User: The target is a bacterial protein containing a polymerase beta nucleotidyltransferase domain, and the binder is an 89-residue minibinder.

Target sequence: MTQPVNLAARRTAYAKALQDALQRILVQLRQMPEVERVILFGSYAAGRQDLFTDLDLLVVMDSTEDFVTRTAKLRQRLSAGVDFDLLVYTPEEFTQMQDRGFLRHILATGTVLYERERATGG

Starting binder: LSREARRRAVRSHLRILGKFLLKNGVSPEDVRRALLIYVRAVKESGGGGDPPRVIIDTMEEYEEKARVPPDENARRIAKEAAEEALREL

Modelled complex:
């Protein structure tokens, strides 16, 4: 019996690890009241499943911290099991910049995975 | 906030920016320049300012020249450029 090259098995295992990590991240993000929206973009959103595929997330959340600090602090609160890349926009930044080239591209090609519904009066 | 946590956040930003610029046809040399500009802005502000605006302005300058390199090379080039830029952080 000829041993196959193990590259295909590694790609399948990595794709599964990315999928599992994404679900774990989403569970965690939905529990944070300051998180308004989560968008998946980049190669994973485009359907890639090779060893060079990465997980790129844009999170829209309330924050008074600078761009780098809020990204670092949110990353510390997440347990994913794989490496992933993260951008954190405030709702104001997202609204002001969604028609600009970068966010326009993300919105056109990415997938909104979570969007918080506003509470109605109770 | 630890130095390592800050560096990991900046690494994410650099890799995202680098991949996007390469996918939009920006040369590797110009990508390296753009990433250094971002790192220097982070150093000068301590992570403040308006980094999303820097990303958007850089990308809009290159949007018209979109030529897409193979994804495998783009990820590798972006990762290497990000590590080079991080040395100045």
């Amino acid at each position: 019996m000829t041993q196959p090259v193990n590259l295909a098995a590694r790609r399948t295992a990595y794709a599964k690890a990315l999928q599992d990590a994404l679900q774990r991240i989403l569970v965690q993000l939905r529990q944070m009241p300051e998180v308004e929206r989560v968008i998946l973009f980049g190669s994973y959103a485009a359907g890639r499943q090779d060893l060079f595929t990465d997980l790129d997330l844009l999170v829209v959340m309330d924050s008074t911290e600078d761009f780098v600090t809020r990204t670092a602090k949110l990353r510390q609160r997440l347990s994913a099991g794989v490496d992933f890349d993260l951008l954190v926009y405030t709702p104001e930044e997202f609204t002001q910049m969604q028609d600009r080239g970068f966010l326009r591209h993300i919105l056109a090609t990415g997938t909104v995975l979570y969007e918080r519904e506003r509470a109605t009066g109770g | 906030l630890s130095r390592e946590a800050r560096r990991r956040a900046v690494r994410s930003h650099l890799r995202i920016l680098g991949k996007f610029l390469l996918k939009n046809g920006v040369s590797p040399e110009d990508v390296r320049r753009a990433l250094l500009i971002y790192v220097r802005a982070v150093k000068e502000s301590g992570g403040g300012g308006d980094p999303p605006r820097v990303i958007i302005d850089t990308m809009e300058e290159y949007e018209e020249k979109a030529r897409v390199p193979p994804d495998e090379n783009a990820r590798r080039i972006a990762k290497e450029a990000a590590e080079e830029a991080l040395r100045e952080l």

Where do they meet?

Expert: The site spans a nonpolar patch around target F67, L87 and F102 and an acidic cluster of D54, D56, D83 and D85. Binder helix 1 crosses both, helix 3 lies along the nonpolar patch, and helix 4 reaches a target loop at F52. All structures and outcomes here are computed, not measured in an experiment.

User: How does the first trial, R75D in the binder, alter the interaction?

Expert: The predicted interaction is enhanced. In helix 4, binder R75 rests against target F52. Aspartate keeps that contact and adds a hydrogen bond to target S43, as does binder K23. These bonds may outweigh the new proximity to negatively charged target D50 and the loss of binder K19's salt bridge to target D54. The swap is carried forward.

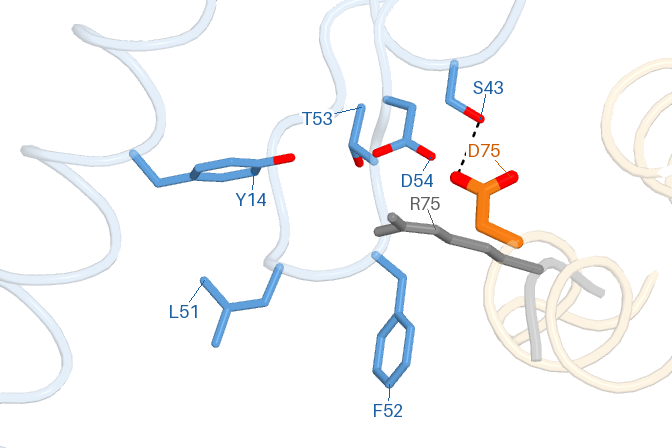
R75D near target S43, F52 and D54, with the old side chain gray, the new one orange and target residues blue. Each close-up shows one of several predicted models, with close polar atoms joined by dashes; only those that persist from model to model count as bonds in the text.

User: Could P52F/K79V boost binding?

Expert: No, predicted binding stays about level. In helix 3, phenylalanine trades proline's contacts with target F67 and Y89 for L87 and F102. In helix 4, valine gives up lysine's salt bridge to target D54 and hydrogen bond to the F52 backbone. Gains elsewhere, including a bridge from binder R11 to target D83, may compensate. Neither swap is kept.

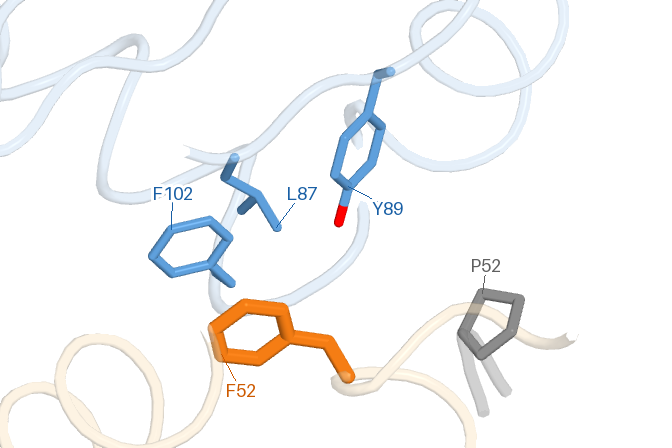
P52F beside target L87, Y89 and F102, with the old binder laid onto the new pose.

User: What is the verdict on K23T?

Expert: Neutral, by prediction. The shorter threonine in helix 1 loses lysine's hydrogen bond to target S43, which suggests that this bond contributes little. The binder retains K23.

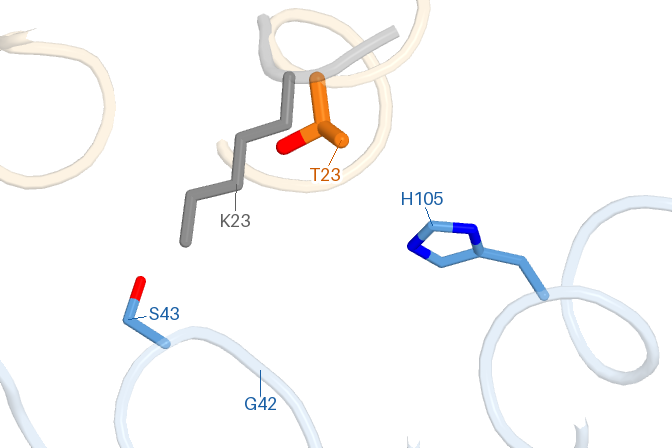
K23T near target G42, S43 and H105.

User: Does binding rise after R15Y/I16W?

Expert: No, it is predicted to fall sharply. In helix 1, binder R15 forms salt bridges with target D54, D83 and D85, whereas tyrosine finds no lasting partner. Tryptophan at 16 still touches target F41, D85 and L87 and adds a hydrogen bond to D56, but loses isoleucine's contacts with L86 and F102. Lost charge pairing, a poorly fitting large ring, or both could be responsible. The pair is dropped.

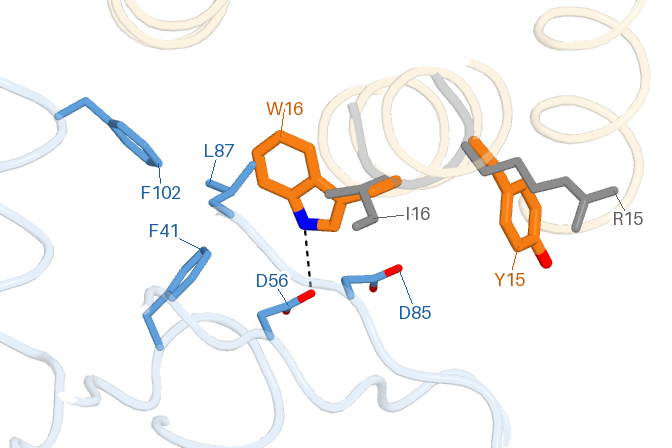
R15Y/I16W near target F41, D56, D85, L87 and F102, with the old binder laid onto the new pose.

User: Does F20Y/I55L undermine what the best design so far does well?

Expert: No, it builds on it, with better predicted binding. Tyrosine in helix 1 lies against target F102 and H105, just as phenylalanine does. Leucine in helix 3 keeps target F67 but leaves F102. Meanwhile, binder S12 gains a hydrogen bond to the target L86 backbone, and binder I56 meets target Y89. The benefit may come from this subtle resettling, though neither swap can be credited alone. Both are carried forward.

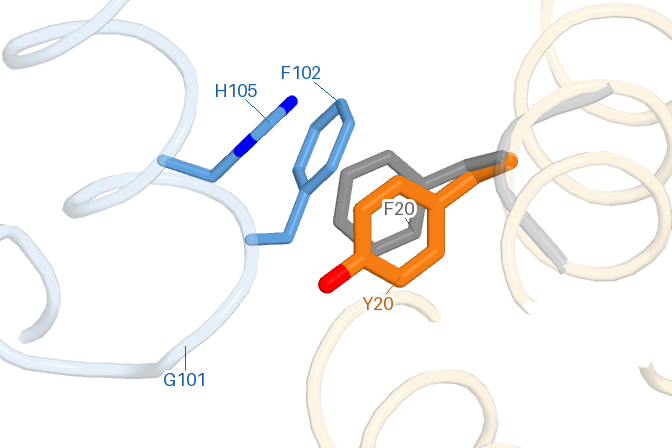
F20Y beside target G101, F102 and H105.

User: Say H13L/K79L goes into the binder. Gain, loss, or no real change?

Expert: A large predicted loss. In helix 1, binder H13 nestles among target F67, V68, T71 and L87 and hydrogen-bonds to T71. Leucine cannot make that bond and holds only F67 and L87. At 79, leucine loses the links to target D54 and the F52 backbone. Since those also vanish in the level trial containing K79V, H13L is the likelier cause. Neither swap stays.

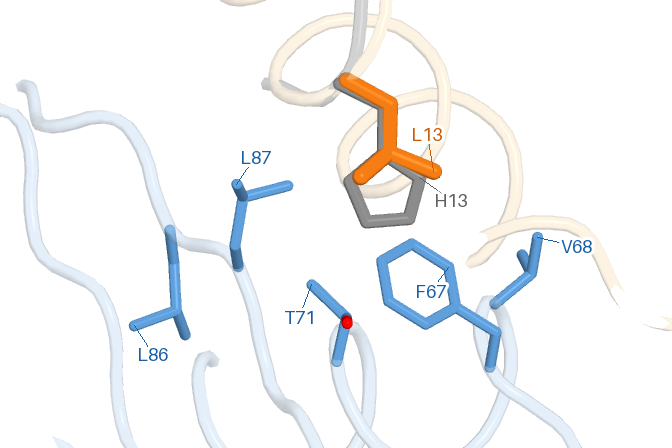
H13L among target F67, V68, T71 and L87.

User: How does S12W/K19H alter the interaction?

Expert: The modelled interaction is diminished. Both positions are in helix 1. The small serine hydrogen-bonds to target D85 and the L86 backbone, while tryptophan loses those bonds and leans on target T71, R75 and D85. Histidine, shorter than lysine and mostly uncharged, gives up the salt bridges to target D56 and D85. Added bulk seems a poor substitute for these polar links, and the pair is set aside.

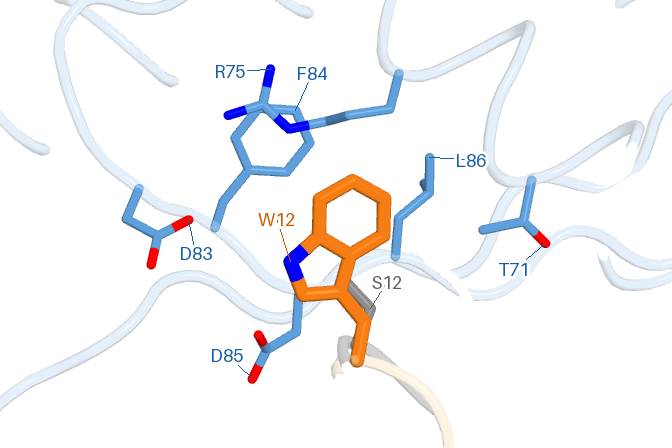
S12W near target T71, R75, D85 and L86.

User: Could R76E strengthen binding?

Expert: No, binding is expected to stay level. Arginine and glutamate both touch target F52 from helix 4, so the sign of the charge appears unimportant here. R76 remains.

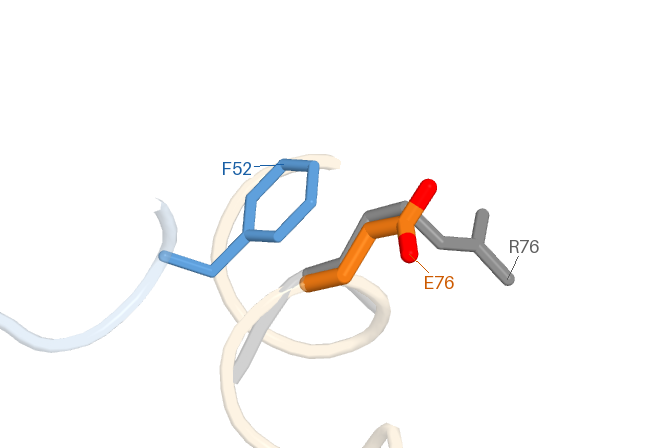
R76E beside target F52.

User: And the verdict on L55V?

Expert: Detrimental, in the prediction. Leucine reaches from helix 3 to target F67, but valine makes no stable contact. Neighboring binder I56 also loses target Y89 and F102, and binder P52 loses its backbone hydrogen bond to target Y89 while gaining contact with M97. Valine is probably too short to seat this helix on the nonpolar patch, so L55 stays.

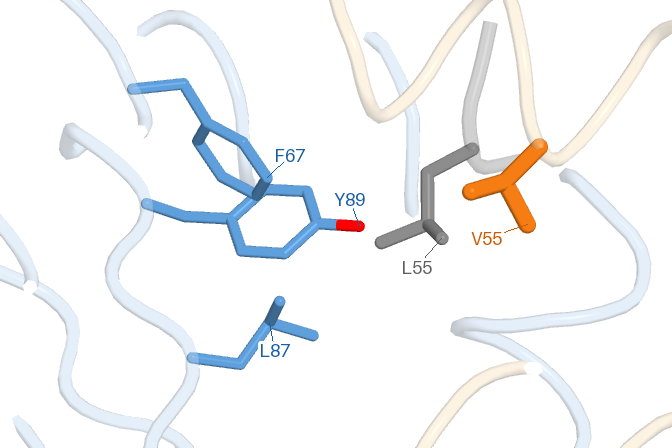
L55V near target F67, L87 and Y89.

User: Does binding go up with H13W/I16K?

Expert: No, predicted binding drops steeply. Tryptophan at 13 touches target F67, L87 and Y89, but loses V68 and the hydrogen bond to T71. Lysine at 16 gains salt bridges to target D54, D56 and D85, yet brings a charge beside nonpolar F41, L87 and F102, and binder R15 loses its bridge to target D54. Either the histidine's removal or the cost of partly burying a charge could outweigh the new bridges. Both swaps are discarded.

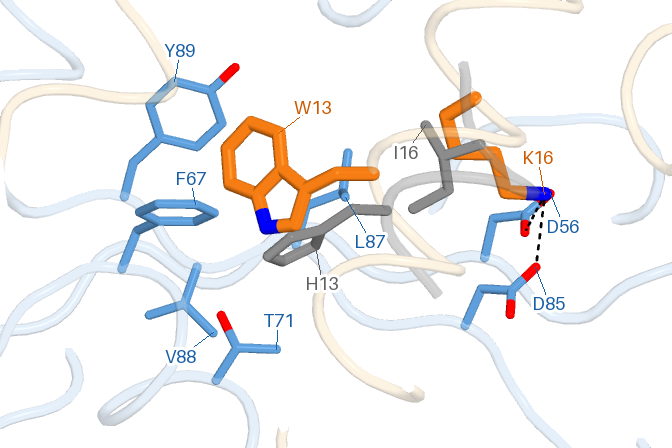
H13W/I16K among target D56, F67, T71, D85, L87 and Y89.

User: Does P51L/A81L undermine the best design so far?

Expert: No, it is predicted to improve on it. Leucine at 51 in helix 3 keeps proline's contact with target F67, while position 81 in helix 4 has no consistent contact before or after. Binder G47 gains a backbone-to-backbone hydrogen bond with target V68, and binder R6 engages target V68 and T69, although binder Y38 and V42 lose contacts. Removing the rigid proline may let the nearby loop settle, but A81L could also contribute indirectly. Both are carried forward.

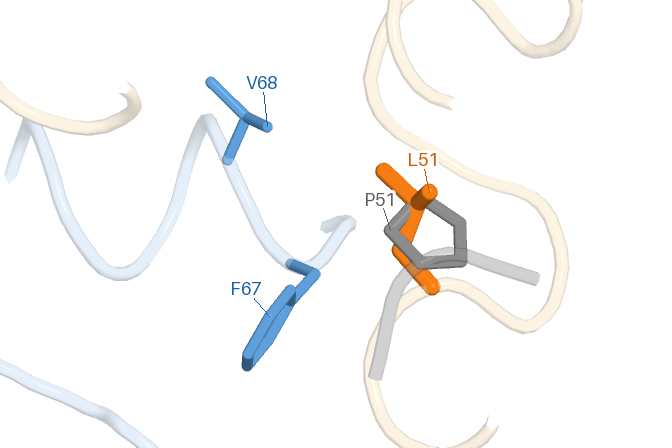
P51L beside target F67 and V68.

User: Suppose the binder carries A5E/R76E. Gain, loss, or no real change?

Expert: No real change is predicted. In helix 1, alanine only grazes target A72 and Q76, whereas glutamate lies against Q76 and hydrogen-bonds to it. Binder position 76 again keeps target F52. The new bond may do little more than replace bonds to water, and the pair is not adopted.

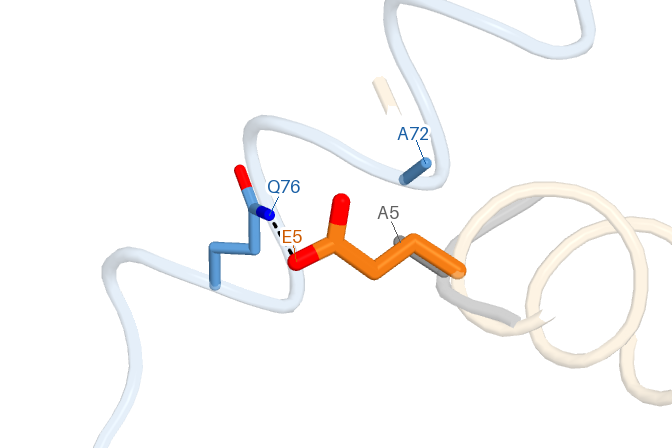
A5E near target A72 and Q76.

User: What does K65Y do to the interaction?

Expert: It leaves the computed interaction essentially unaltered. Neither side chain engages the target from this helix 3 position, and binder Y20 loses touch with target H105 at no evident cost. K65 is retained.

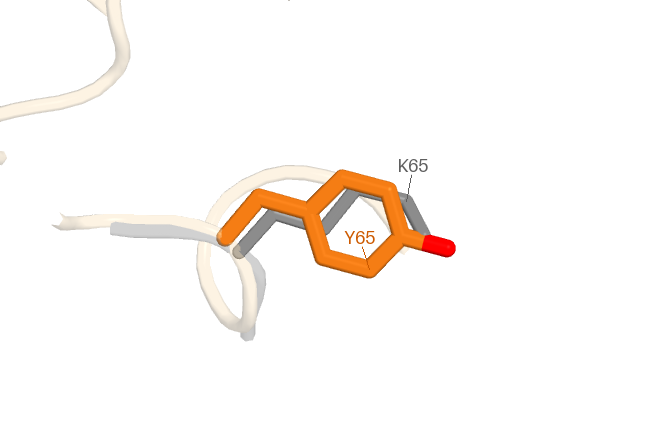
K65Y, with no target residue close enough to be drawn.

User: Could L1A/I16F boost binding?

Expert: No, it is predicted to hold steady. At the binder's tip, alanine replaces leucine's packing against target T69 and A72 with glancing contacts. Phenylalanine at 16 keeps all of isoleucine's partners and adds target D56. However, binder H13 loses packing against target T71 and L87, and binder K19 loses its bridge to target D85. The ring seems to fit at some expense to its neighbors. Neither swap is kept.

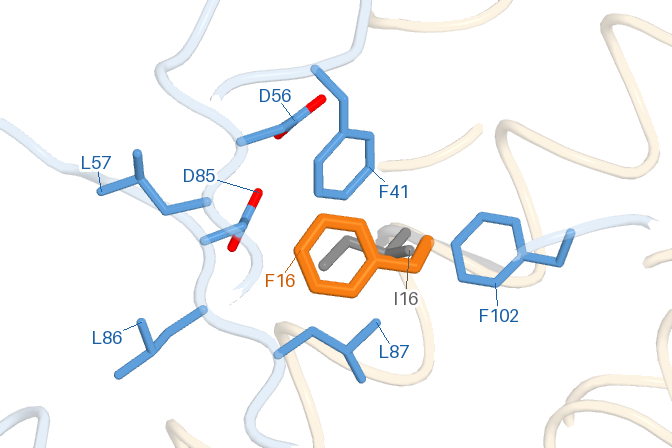
I16F among target F41, D56, D85, L86, L87 and F102.

User: What is the verdict on R6K/I37R?

Expert: Neutral, as modelled. Lysine in helix 1 keeps arginine's contact with target V68 but not its hydrogen bond to T69, which therefore looks dispensable. Position 37 in helix 2 has no regular target partner in either form. The best design so far is unchanged.

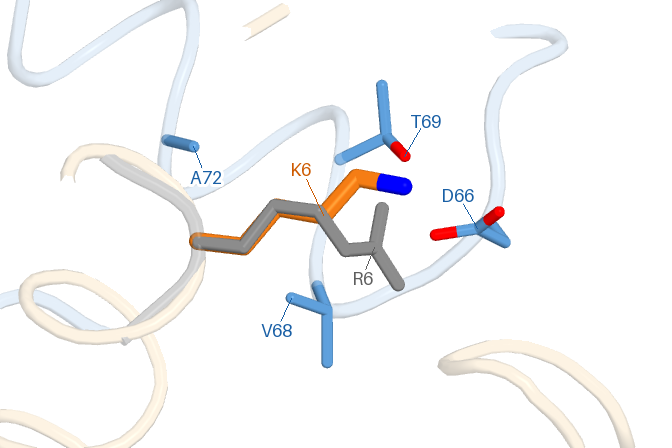
R6K near target D66, V68, T69 and A72.

User: Does binding rise after K23R/D75E?

Expert: No, predicted binding stays flat. Glutamate at 75 preserves the contacts with target S43 and F52 and adds a salt bridge to R48. Arginine at 23 loses lysine's bond to target S43 and puts positive charge near that same R48. The effects may cancel, and the pair is not kept.

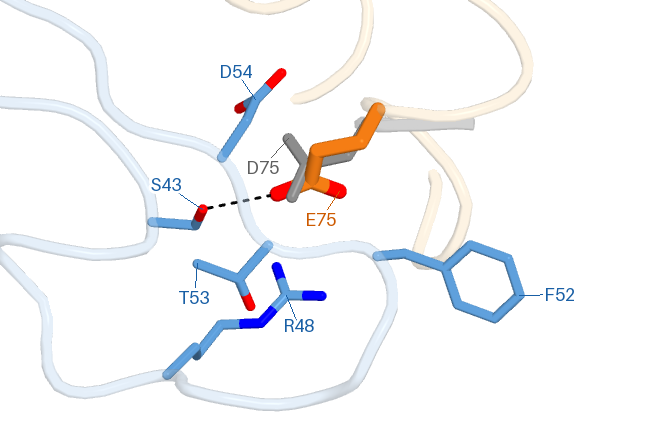
D75E near target S43, R48 and F52.

User: Does R15N/R53K undermine the best design so far?

Expert: No, it keeps pace in the predictions. Asparagine at 15 exchanges the salt bridges to target D54, D83 and D85 for a hydrogen bond to D85, while binder S12 loses its own bond to that residue. In helix 3, lysine at 53 drops the bond to target Q96 but stays against M97 and near R100. The contacts do not explain why these losses cost so little. Neither swap is adopted.

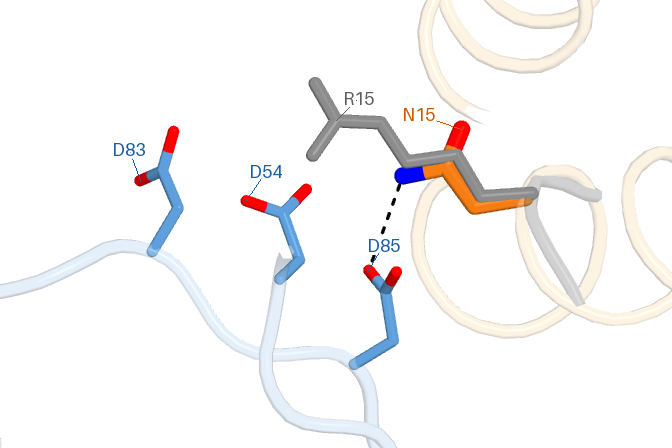
R15N near target D54, D83 and D85.

User: Which design is best overall?

Expert: The one carrying F20Y/P51L/I55L/R75D/A81L. It is predicted to bind far better than the start, and its interface is modelled with confidence.

Its sequence is: LSREARRRAVRSHLRILGKYLLKNGVSPEDVRRALLIYVRAVKESGGGGDLPRVLIDTMEEYEEKARVPPDENADRIAKELAEEALREL

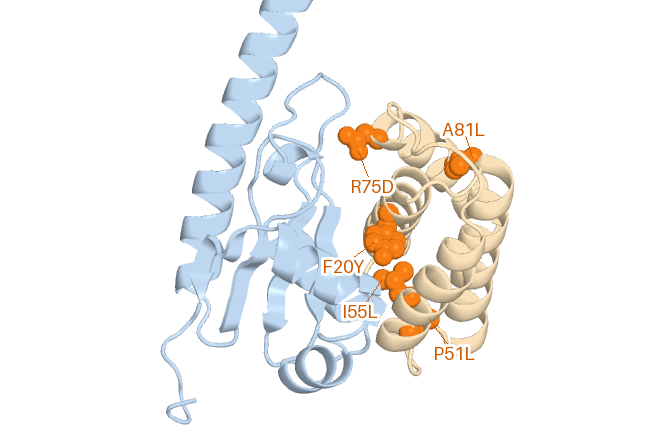
The final complex, with the target pale blue, the binder pale orange and side chains that differ from the start as orange spheres.

User: What does this target want from a binder?

Expert: The predictions favor a helix 1 that matches both the nonpolar patch and the acidic cluster. That means a small hydrogen-bonding residue at binder 12, histidine at 13 facing target T71, a nonpolar residue such as isoleucine at 16, and lysine at 19 facing target D56 and D85. These preferences are inferred from paired swaps. Arginine suits binder 15, but its charge does not appear essential.

In helix 3, they favor leucine over the shorter valine at 55, to reach target F67. Binder Y20 is favored together with L55, and L51 together with L81. In helix 4, they favor an acidic side chain at 75 that can hydrogen-bond to target S43. Binder positions 23, 65 and 76 tolerate the swaps tried.

The changes to avoid are L55V, S12W/K19H and especially R15Y/I16W, H13L/K79L and H13W/I16K. Across these predictions, preserving the close fit of helix 1 appears to matter more than adding bulk or salt bridges.